Side-chain edits in a minibinder against a bacterial TIR domain

The site on this bacterial TIR domain-containing protein posed a mixed chemical problem. Nonpolar side chains lay among acidic and polar ones, spread over helices and loops, so a binder had to cover hydrophobic surface while accommodating the charges around it. A 76-residue minibinder was edited stepwise against this site, and each variant was compared with the current lead, the best design up to that point. All structures and outcomes were model predictions, and none was tested experimentally.

Target sequence: MKKQFSSVPKVFLSFSMEHKPLVELFRDQAVGSRSGLVFRDYSIKEPVEGAWKAQAERLIRKSSVTICLVGKDTWRSEPVNWEIRKSAELGKRIMAVYLQSHAVRTPPALLEAGIAPMPWDVEAIVDRLYDDQRTVH

Starting binder sequence: MKAKIEYKGKDYMFDIKKNKDTGSVTLTIYVFDKDNKYKVTFKYPSKSSLRSFIERNFKRTNSEMYAKLLELLEKA

Computed backbone of the complex, before any changes:
Amino acid sequence: MKKQFSSVPKVFLSFSMEHKPLVELFRDQAVGSRSGLVFRDYSIKEPVEGAWKAQAERLIRKSSVTICLVGKDTWRSEPVNWEIRKSAELGKRIMAVYLQSHAVRTPPALLEAGIAPMPWDVEAIVDRLYDDQRTVH
Amino acid sequence: MKAKIEYKGKDYMFDIKKNKDTGSVTLTIYVFDKDNKYKVTFKYPSKSSLRSFIERNFKRTNSEMYAKLLELLEKA
Repeated sequence: MKKQFSSVPKVFLSFSMEHKPLVELFRDQAVGSRSGLVFRDYSIKEPVEGAWKAQAERLIRKSSVTICLVGKDTWRSEPVNWEIRKSAELGKRIMAVYLQSHAVRTPPALLEAGIAPMPWDVEAIVDRLYDDQRTVH
Repeated sequence: MKAKIEYKGKDYMFDIKKNKDTGSVTLTIYVFDKDNKYKVTFKYPSKSSLRSFIERNFKRTNSEMYAKLLELLEKA
């Protein structure tokens, strides 16, 4: 007997807390974009005081992809840059998205990982989340 | 032109403005959460390009906001 379920990407969202309501809008759009897609929100920006790195690492380990949401001041956020570097260290796939229509300064950790932010385009981002599944003809 | 909507316990305001000289359009989304106001701005060269943005990001994901945004864009 076979029990097979489609693998749903488990996403860790890395963002600066001043953008949280916009990030929630993005997440709501992503969940609504594809039938059957369930985003489990692994991005918590209010970690236990003094233990936020250990908590963030646990969440990243449970994810298959980290998405960095880049707003005006995200580039200088210590938690964001740390989370991206940890994601790279753990071999997790990394994507990035601008929270506005124009480019802003990119977090150094994304540059180190060779990741360029994508425009806010929910359908393209969701398609990209599933893109690393190969179809060989 | 401005429109308000409450969605999932948060208040949003959409503001679409058209520059009559260039035809460019700007959508500003305000999000009000507790004591804080957040905003993001999307600028496009035409109503057609802003309509495409709205369709890509709202039509399938949030029909209530989609309807408000289309109504607002038409009046801009």

The first step, V40K, changed a valine in the binder's fourth strand that rested against Leu22 and Gln100 of the target. With V40K introduced, predicted affinity fell sharply, and the edit was rejected. The variant could not be placed on the target with confidence. A long, charged side chain was probably a poor match for the nonpolar surface of Leu22.

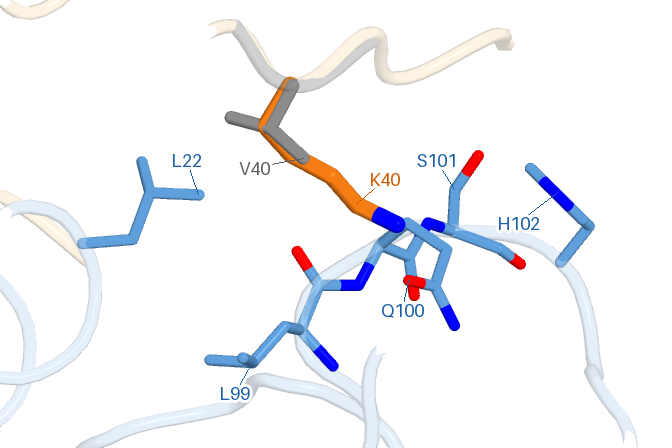
V40K laid onto the earlier design's pose beside target Leu22, Leu99, Gln100, Ser101 and His102, with the old side chain gray, the new one orange and target residues blue. Here and below, any dashes link polar atoms that lie close in one sampled model; the text follows the consensus of the predictions, so the two can differ.

Y12P replaced a tyrosine in the binder's second strand that lay against target Leu25. The modelled complex was weaker, and Tyr12 was retained. Again, no reliable binding arrangement emerged. Proline removes both the aromatic ring and a backbone NH used in strand pairing, so the cause may have been lost packing, a disturbed sheet or both.

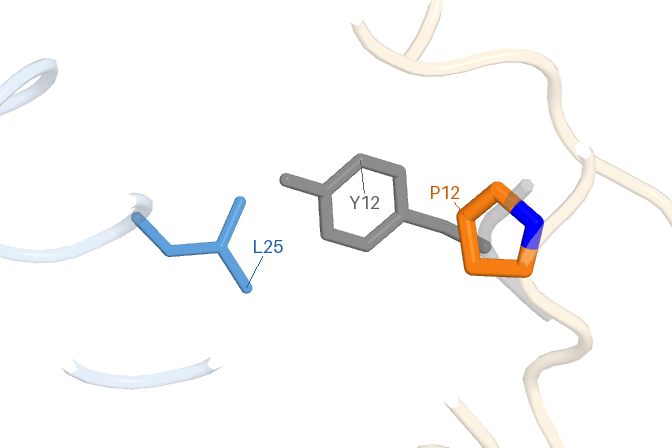
Y12P with target Leu25.

I5V shortened a residue in the binder's first strand that had no persistent contact with the target. The variant performed far better in the prediction and became the current lead. Val5 also stayed clear of the target, but binder Tyr7, Phe42 and Tyr44 gained contacts with target Asp28, Leu99 and Ser101, respectively, while binder Val40 lost touch with Gln100. The smaller side chain may have let the sheet settle differently, an indirect effect that the contacts could not establish.

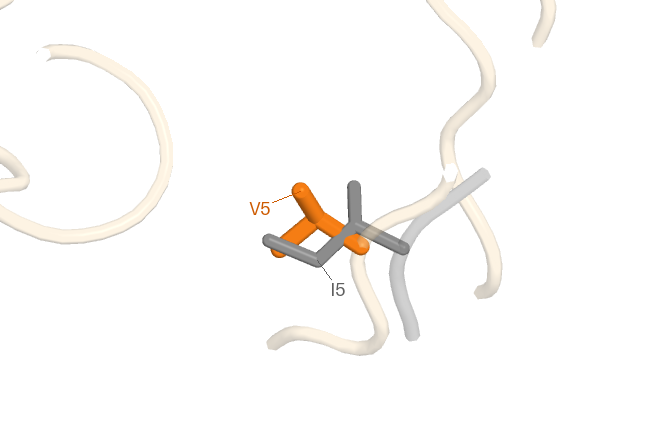
I5V, with no target residue near enough to be drawn.

V31I enlarged a valine in the binder's third strand that touched target Pro21. The edit appeared to leave predicted affinity higher, and it was carried forward alongside I5V. Ile31 still rested on Pro21, while binder Met65 lost its contact with target Leu25. The added carbon plausibly filled the space over the proline ring more fully while preserving the β-branching that suits a strand.

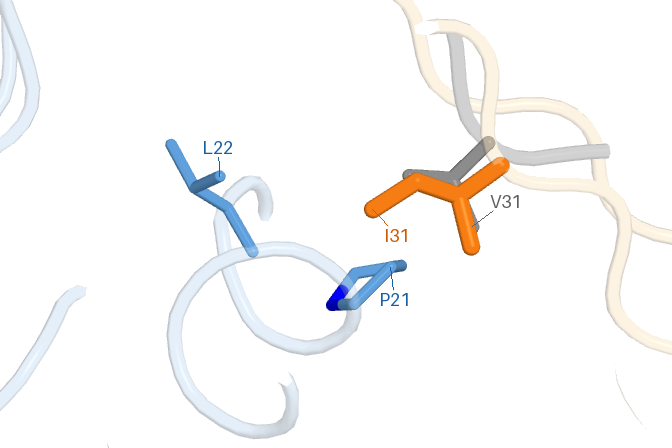
V31I with target Pro21 and Leu22.

Next came Y38D, in the binder's fourth strand, where the tyrosine hydrogen-bonded to target His19 and lay against His19, Pro21 and Leu22. In the model, the edit greatly impaired binding, and it was discarded. Asp38 kept the hydrogen bond and the Leu22 contact but no longer covered His19 or Pro21. Binder Tyr7, Tyr44 and Phe53 also lost target contacts, although Thr41 gained hydrogen bonding to target Ser101. Aspartate was probably too short to span this patch.

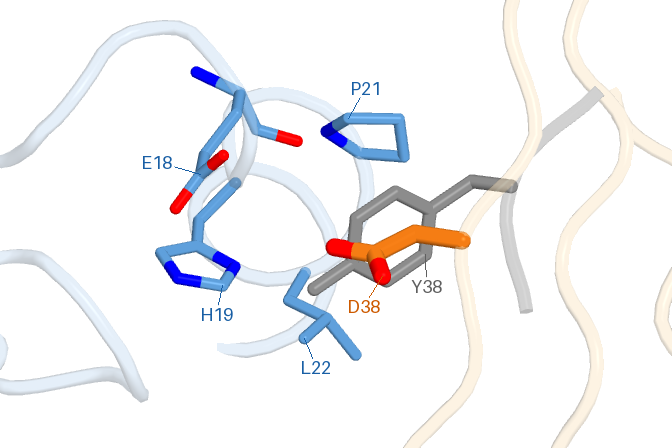
Y38D with target Glu18, His19, Pro21 and Leu22.

R56M altered an arginine in the binder's first helix that leaned on target Asp121 and formed a salt bridge with it. Computed affinity held steady, and the current lead was unchanged. Met56 kept the contact without the charge pairing, and binder Lys10 and Asn57 gained packing on target Glu24 and Val122, respectively. The salt bridge seemed to add little, as is common where water competes for charged groups.

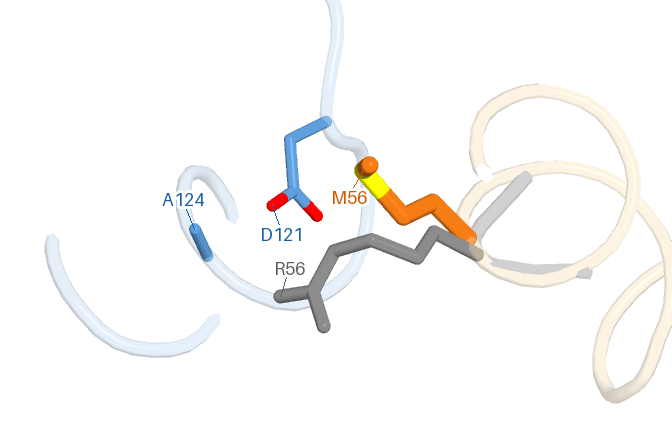
R56M with target Asp121 and Ala124.

K8R exchanged a lysine in a binder loop that both touched and formed a salt bridge with target Asp28. The predicted complex was essentially no different, so Lys8 stayed. Arg8 preserved the salt bridge, though not the close packing, suggesting that either basic side chain could serve this aspartate.

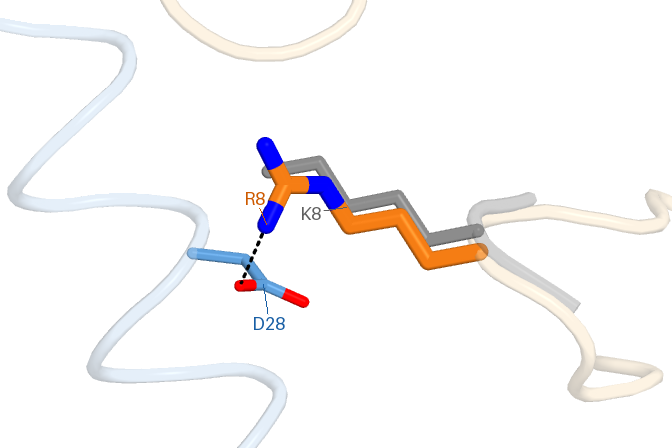
K8R with target Asp28.

F53M replaced a phenylalanine in the binder's first helix that sat against target Trp120. Against the target, the variant was predicted to perform worse than the current lead, and it was dropped. Met53 only grazed the tryptophan. A flexible thioether probably offered the indole less surface than a flat, rigid ring, although poorer packing within the binder could also have contributed.

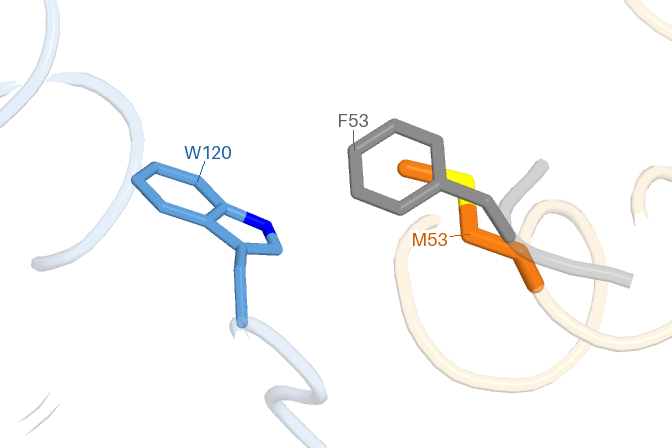
F53M with target Trp120.

N57T changed an asparagine in the same binder helix. Asn57 lay against target Trp120, hydrogen-bonded to the backbone of Trp120 and Val122, and used its own backbone to bond to target Gln29. The edit appeared to leave computed affinity much lower and was not kept. Thr57 retained the Gln29 bond and touched Val122, but the hydrogen bonds to the target backbone and the Trp120 packing disappeared. Threonine probably lacked the reach and bonding geometry of the amide.

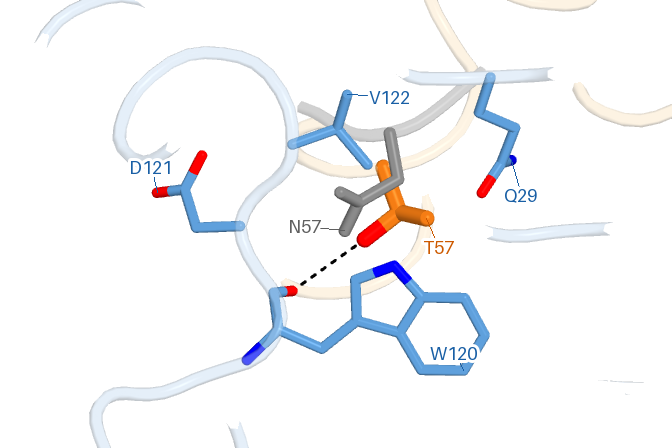
N57T with target Gln29, Trp120, Asp121 and Val122.

Y38E returned to the binder tyrosine that covered target His19, Pro21 and Leu22 and hydrogen-bonded to His19. Modelled binding was effectively unaffected, and Tyr38 remained. Glu38 reproduced these contacts and added a hydrogen bond to the Leu22 backbone. Binder Tyr44 and Phe53 lost their target contacts, as they had with aspartate, while Val40 regained target Gln100. Since glutamate is only a methylene longer than aspartate, reach seemed to matter more here than aromaticity or charge.

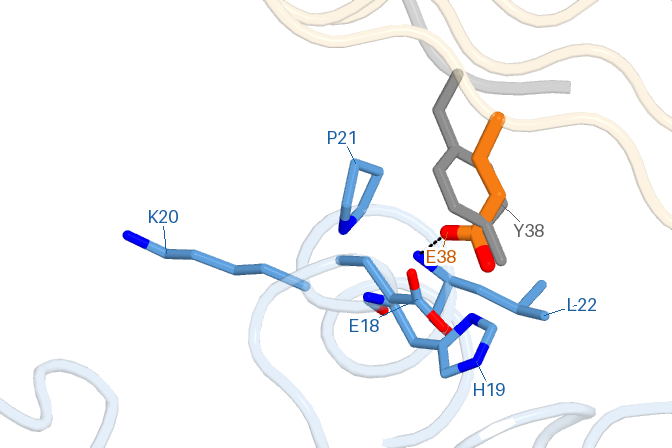
Y38E with target Glu18, His19, Lys20, Pro21 and Leu22.

Y7M replaced a tyrosine in the binder's first strand that rested on target Asp28. With methionine introduced, predicted affinity stayed level, and the edit was not adopted. Met7 touched the same aspartate, so this contact apparently required neither the ring nor its hydroxyl.

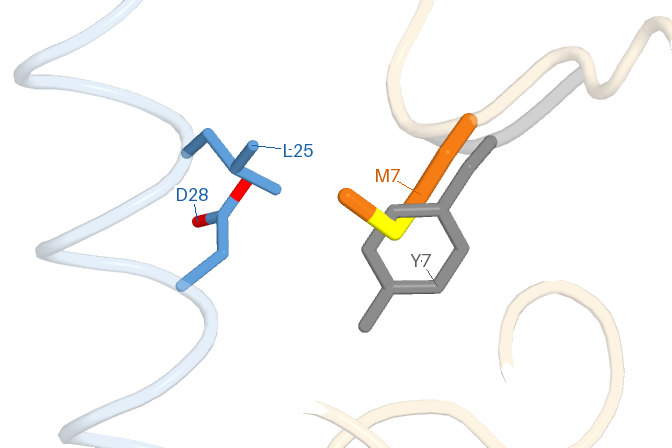
Y7M with target Leu25 and Asp28.

N57D revisited the binder asparagine that bonded to target Gln29 and to the backbone of Trp120 and Val122. The complex was predicted to be much weaker, and Asn57 was retained. No dependable bound structure was obtained. Aspartate has nearly the same shape as asparagine, but its side chain cannot donate hydrogen bonds, and it would bring negative charge near target Asp121 and Glu123. Together with the threonine result, this pointed to a need for the amide itself.

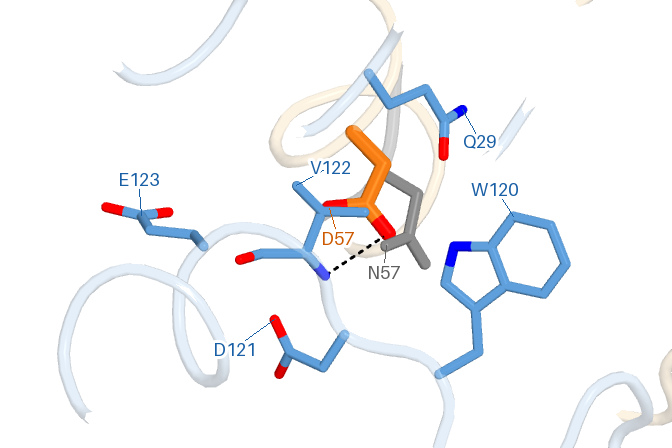
N57D with target Gln29, Trp120, Asp121, Val122 and Glu123.

T61F changed a threonine in the binder's first helix that touched target Gln29 and Ser33. The variant performed better in the model and became the current lead, now carrying I5V, V31I and T61F. Phe61 lay along target Leu25, Asp28 and Gln29, while binder Arg56, Asn57 and Arg60 gained packing on target Glu123, Val122 and Ser33, respectively. The gain may have come from the new coverage of Leu25 or from closer seating of the helix as a whole.

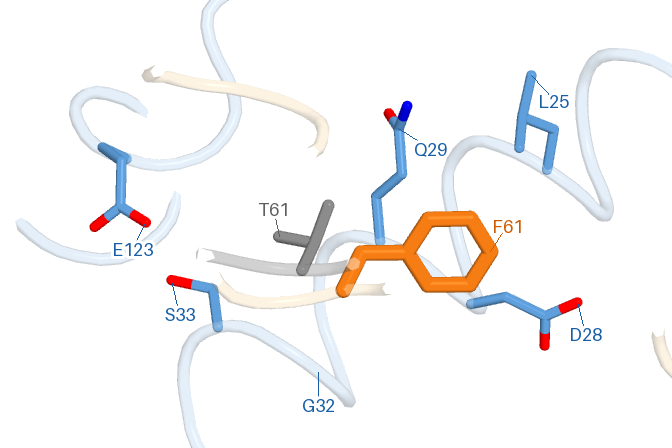
T61F with target Leu25, Asp28, Gln29, Gly32, Ser33 and Glu123.

R60L replaced the adjacent binder arginine, which lay against target Ser33 and Glu123, hydrogen-bonded to the Ser33 backbone and formed a salt bridge with Glu123. It also sat near the like charge of target Arg34. The edit seemed to leave predicted affinity where it was, and Arg60 stayed. Leu60 kept only the packing, while binder Arg56 took up a salt bridge with Glu123. That replacement and relief of the repulsion may have offset the lost polar bonds.

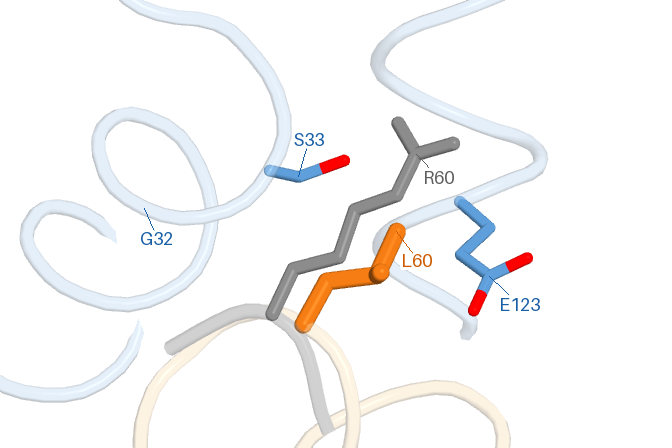
R60L with target Gly32, Ser33 and Glu123.

F61S exchanged the binder ring lying on target Leu25, Asp28 and Gln29 for a small polar group. In the model, binding appeared unaffected, and the current lead kept Phe61. Ser61 touched target Gln29, Gly32 and Ser33, much as threonine had. The contacts did not explain why serine matched phenylalanine when threonine had fallen short, and the earlier gain therefore could not be credited simply to aromatic bulk.

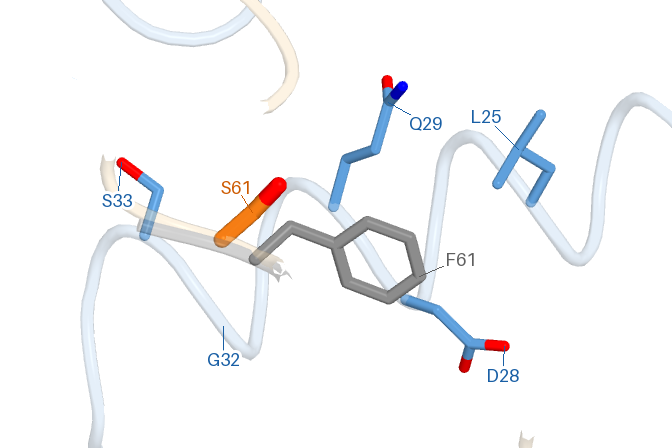
F61S with target Leu25, Asp28, Gln29, Gly32 and Ser33.

Y7A cut the binder tyrosine resting on target Asp28 back to a methyl group. Computed affinity held roughly steady, and the edit was not carried forward. Ala7 had no lasting target contact, and binder Lys8 lost its salt bridge with Asp28, while Lys10 gained packing on target Glu24. As with methionine, the result suggested that position 7 contributed little, and the Lys8 charge pair also appeared dispensable.

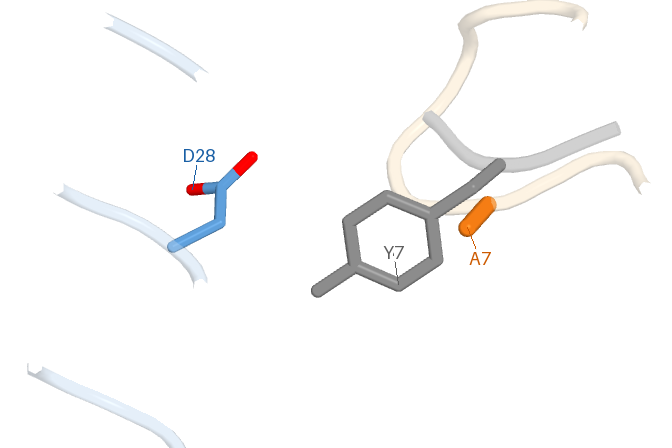
Y7A with target Asp28.

K43R altered a lysine in the binder's fourth strand whose backbone hydrogen-bonded to target Ser101. The modelled complex was about as tight as before, so Lys43 remained. Arg43 made the same bond, as expected for an interaction that used the main chain.

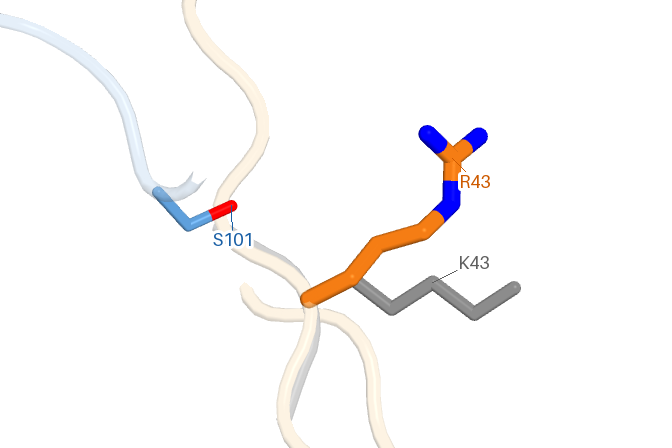
K43R with target Ser101.

F42R replaced the neighboring binder phenylalanine, which lay against target Gln100, Ser101 and Trp120. The variant was predicted to perform on par with the current lead and was not adopted. Arg42 still rested on Ser101 and Trp120 and hydrogen-bonded to the backbone of target Leu99 and Gln100. Its long chain and flat guanidinium group probably stood in for the ring, with the new bonds compensating for lost packing.

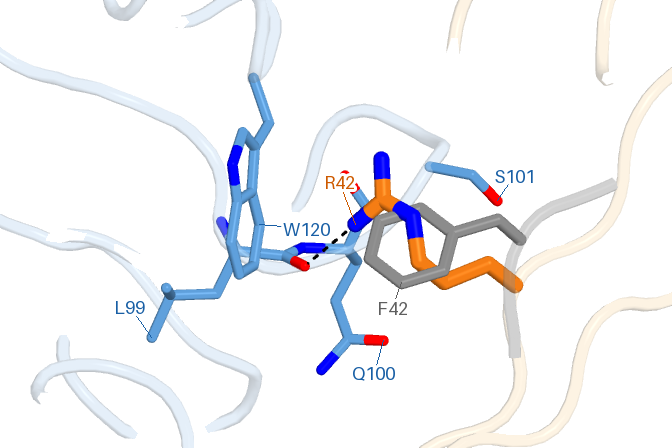
F42R with target Leu99, Gln100, Ser101 and Trp120.

The best design overall carried I5V, V31I and T61F. It was predicted to bind far better than the starting design, and its interface was modelled with confidence.

Final binder sequence: MKAKVEYKGKDYMFDIKKNKDTGSVTLTIYIFDKDNKYKVTFKYPSKSSLRSFIERNFKRFNSEMYAKLLELLEKA

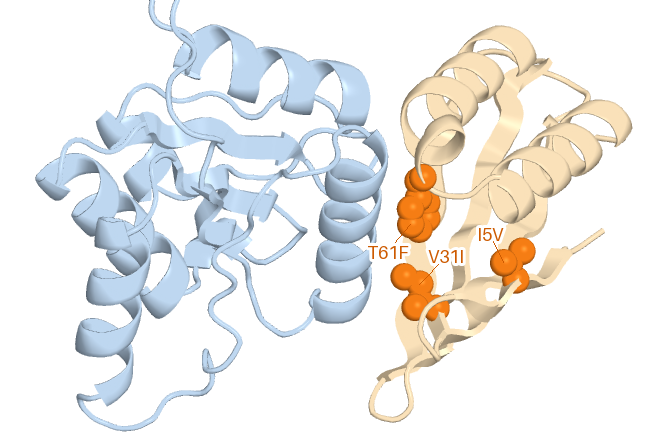
The final complex, with the target pale blue, the binder pale orange and side chains that differ from the start shown as orange spheres.

Taken together, the predictions favored a binder that covered the target's Pro21, Leu22 and Leu25 with its sheet and engaged the Trp120 to Val122 stretch with a helix. In the sheet, they favored isoleucine over valine at binder position 31, nonpolar valine at 40, tyrosine at 12, and a side chain at 38 long enough to span target His19 to Leu22, either tyrosine or glutamate. Valine at position 5 was strongly preferred to isoleucine despite making no steady contact. In the helix, the model favored the Asn57 amide for bonding to the target backbone and the Phe53 ring against target Trp120. Phenylalanine at 61 was preferred to threonine, although serine did about as well.

Binder positions 7, 8, 42, 43, 56 and 60 tolerated the edits tried, and the salt bridges made by Lys8, Arg56 and Arg60 each appeared expendable. The predictions argued against lysine at 40, proline at 12, aspartate at 38, methionine at 53, and threonine or aspartate at 57. Close packing and well-placed hydrogen bonds to the target backbone appeared to matter more at this site than any individual charge pair tested.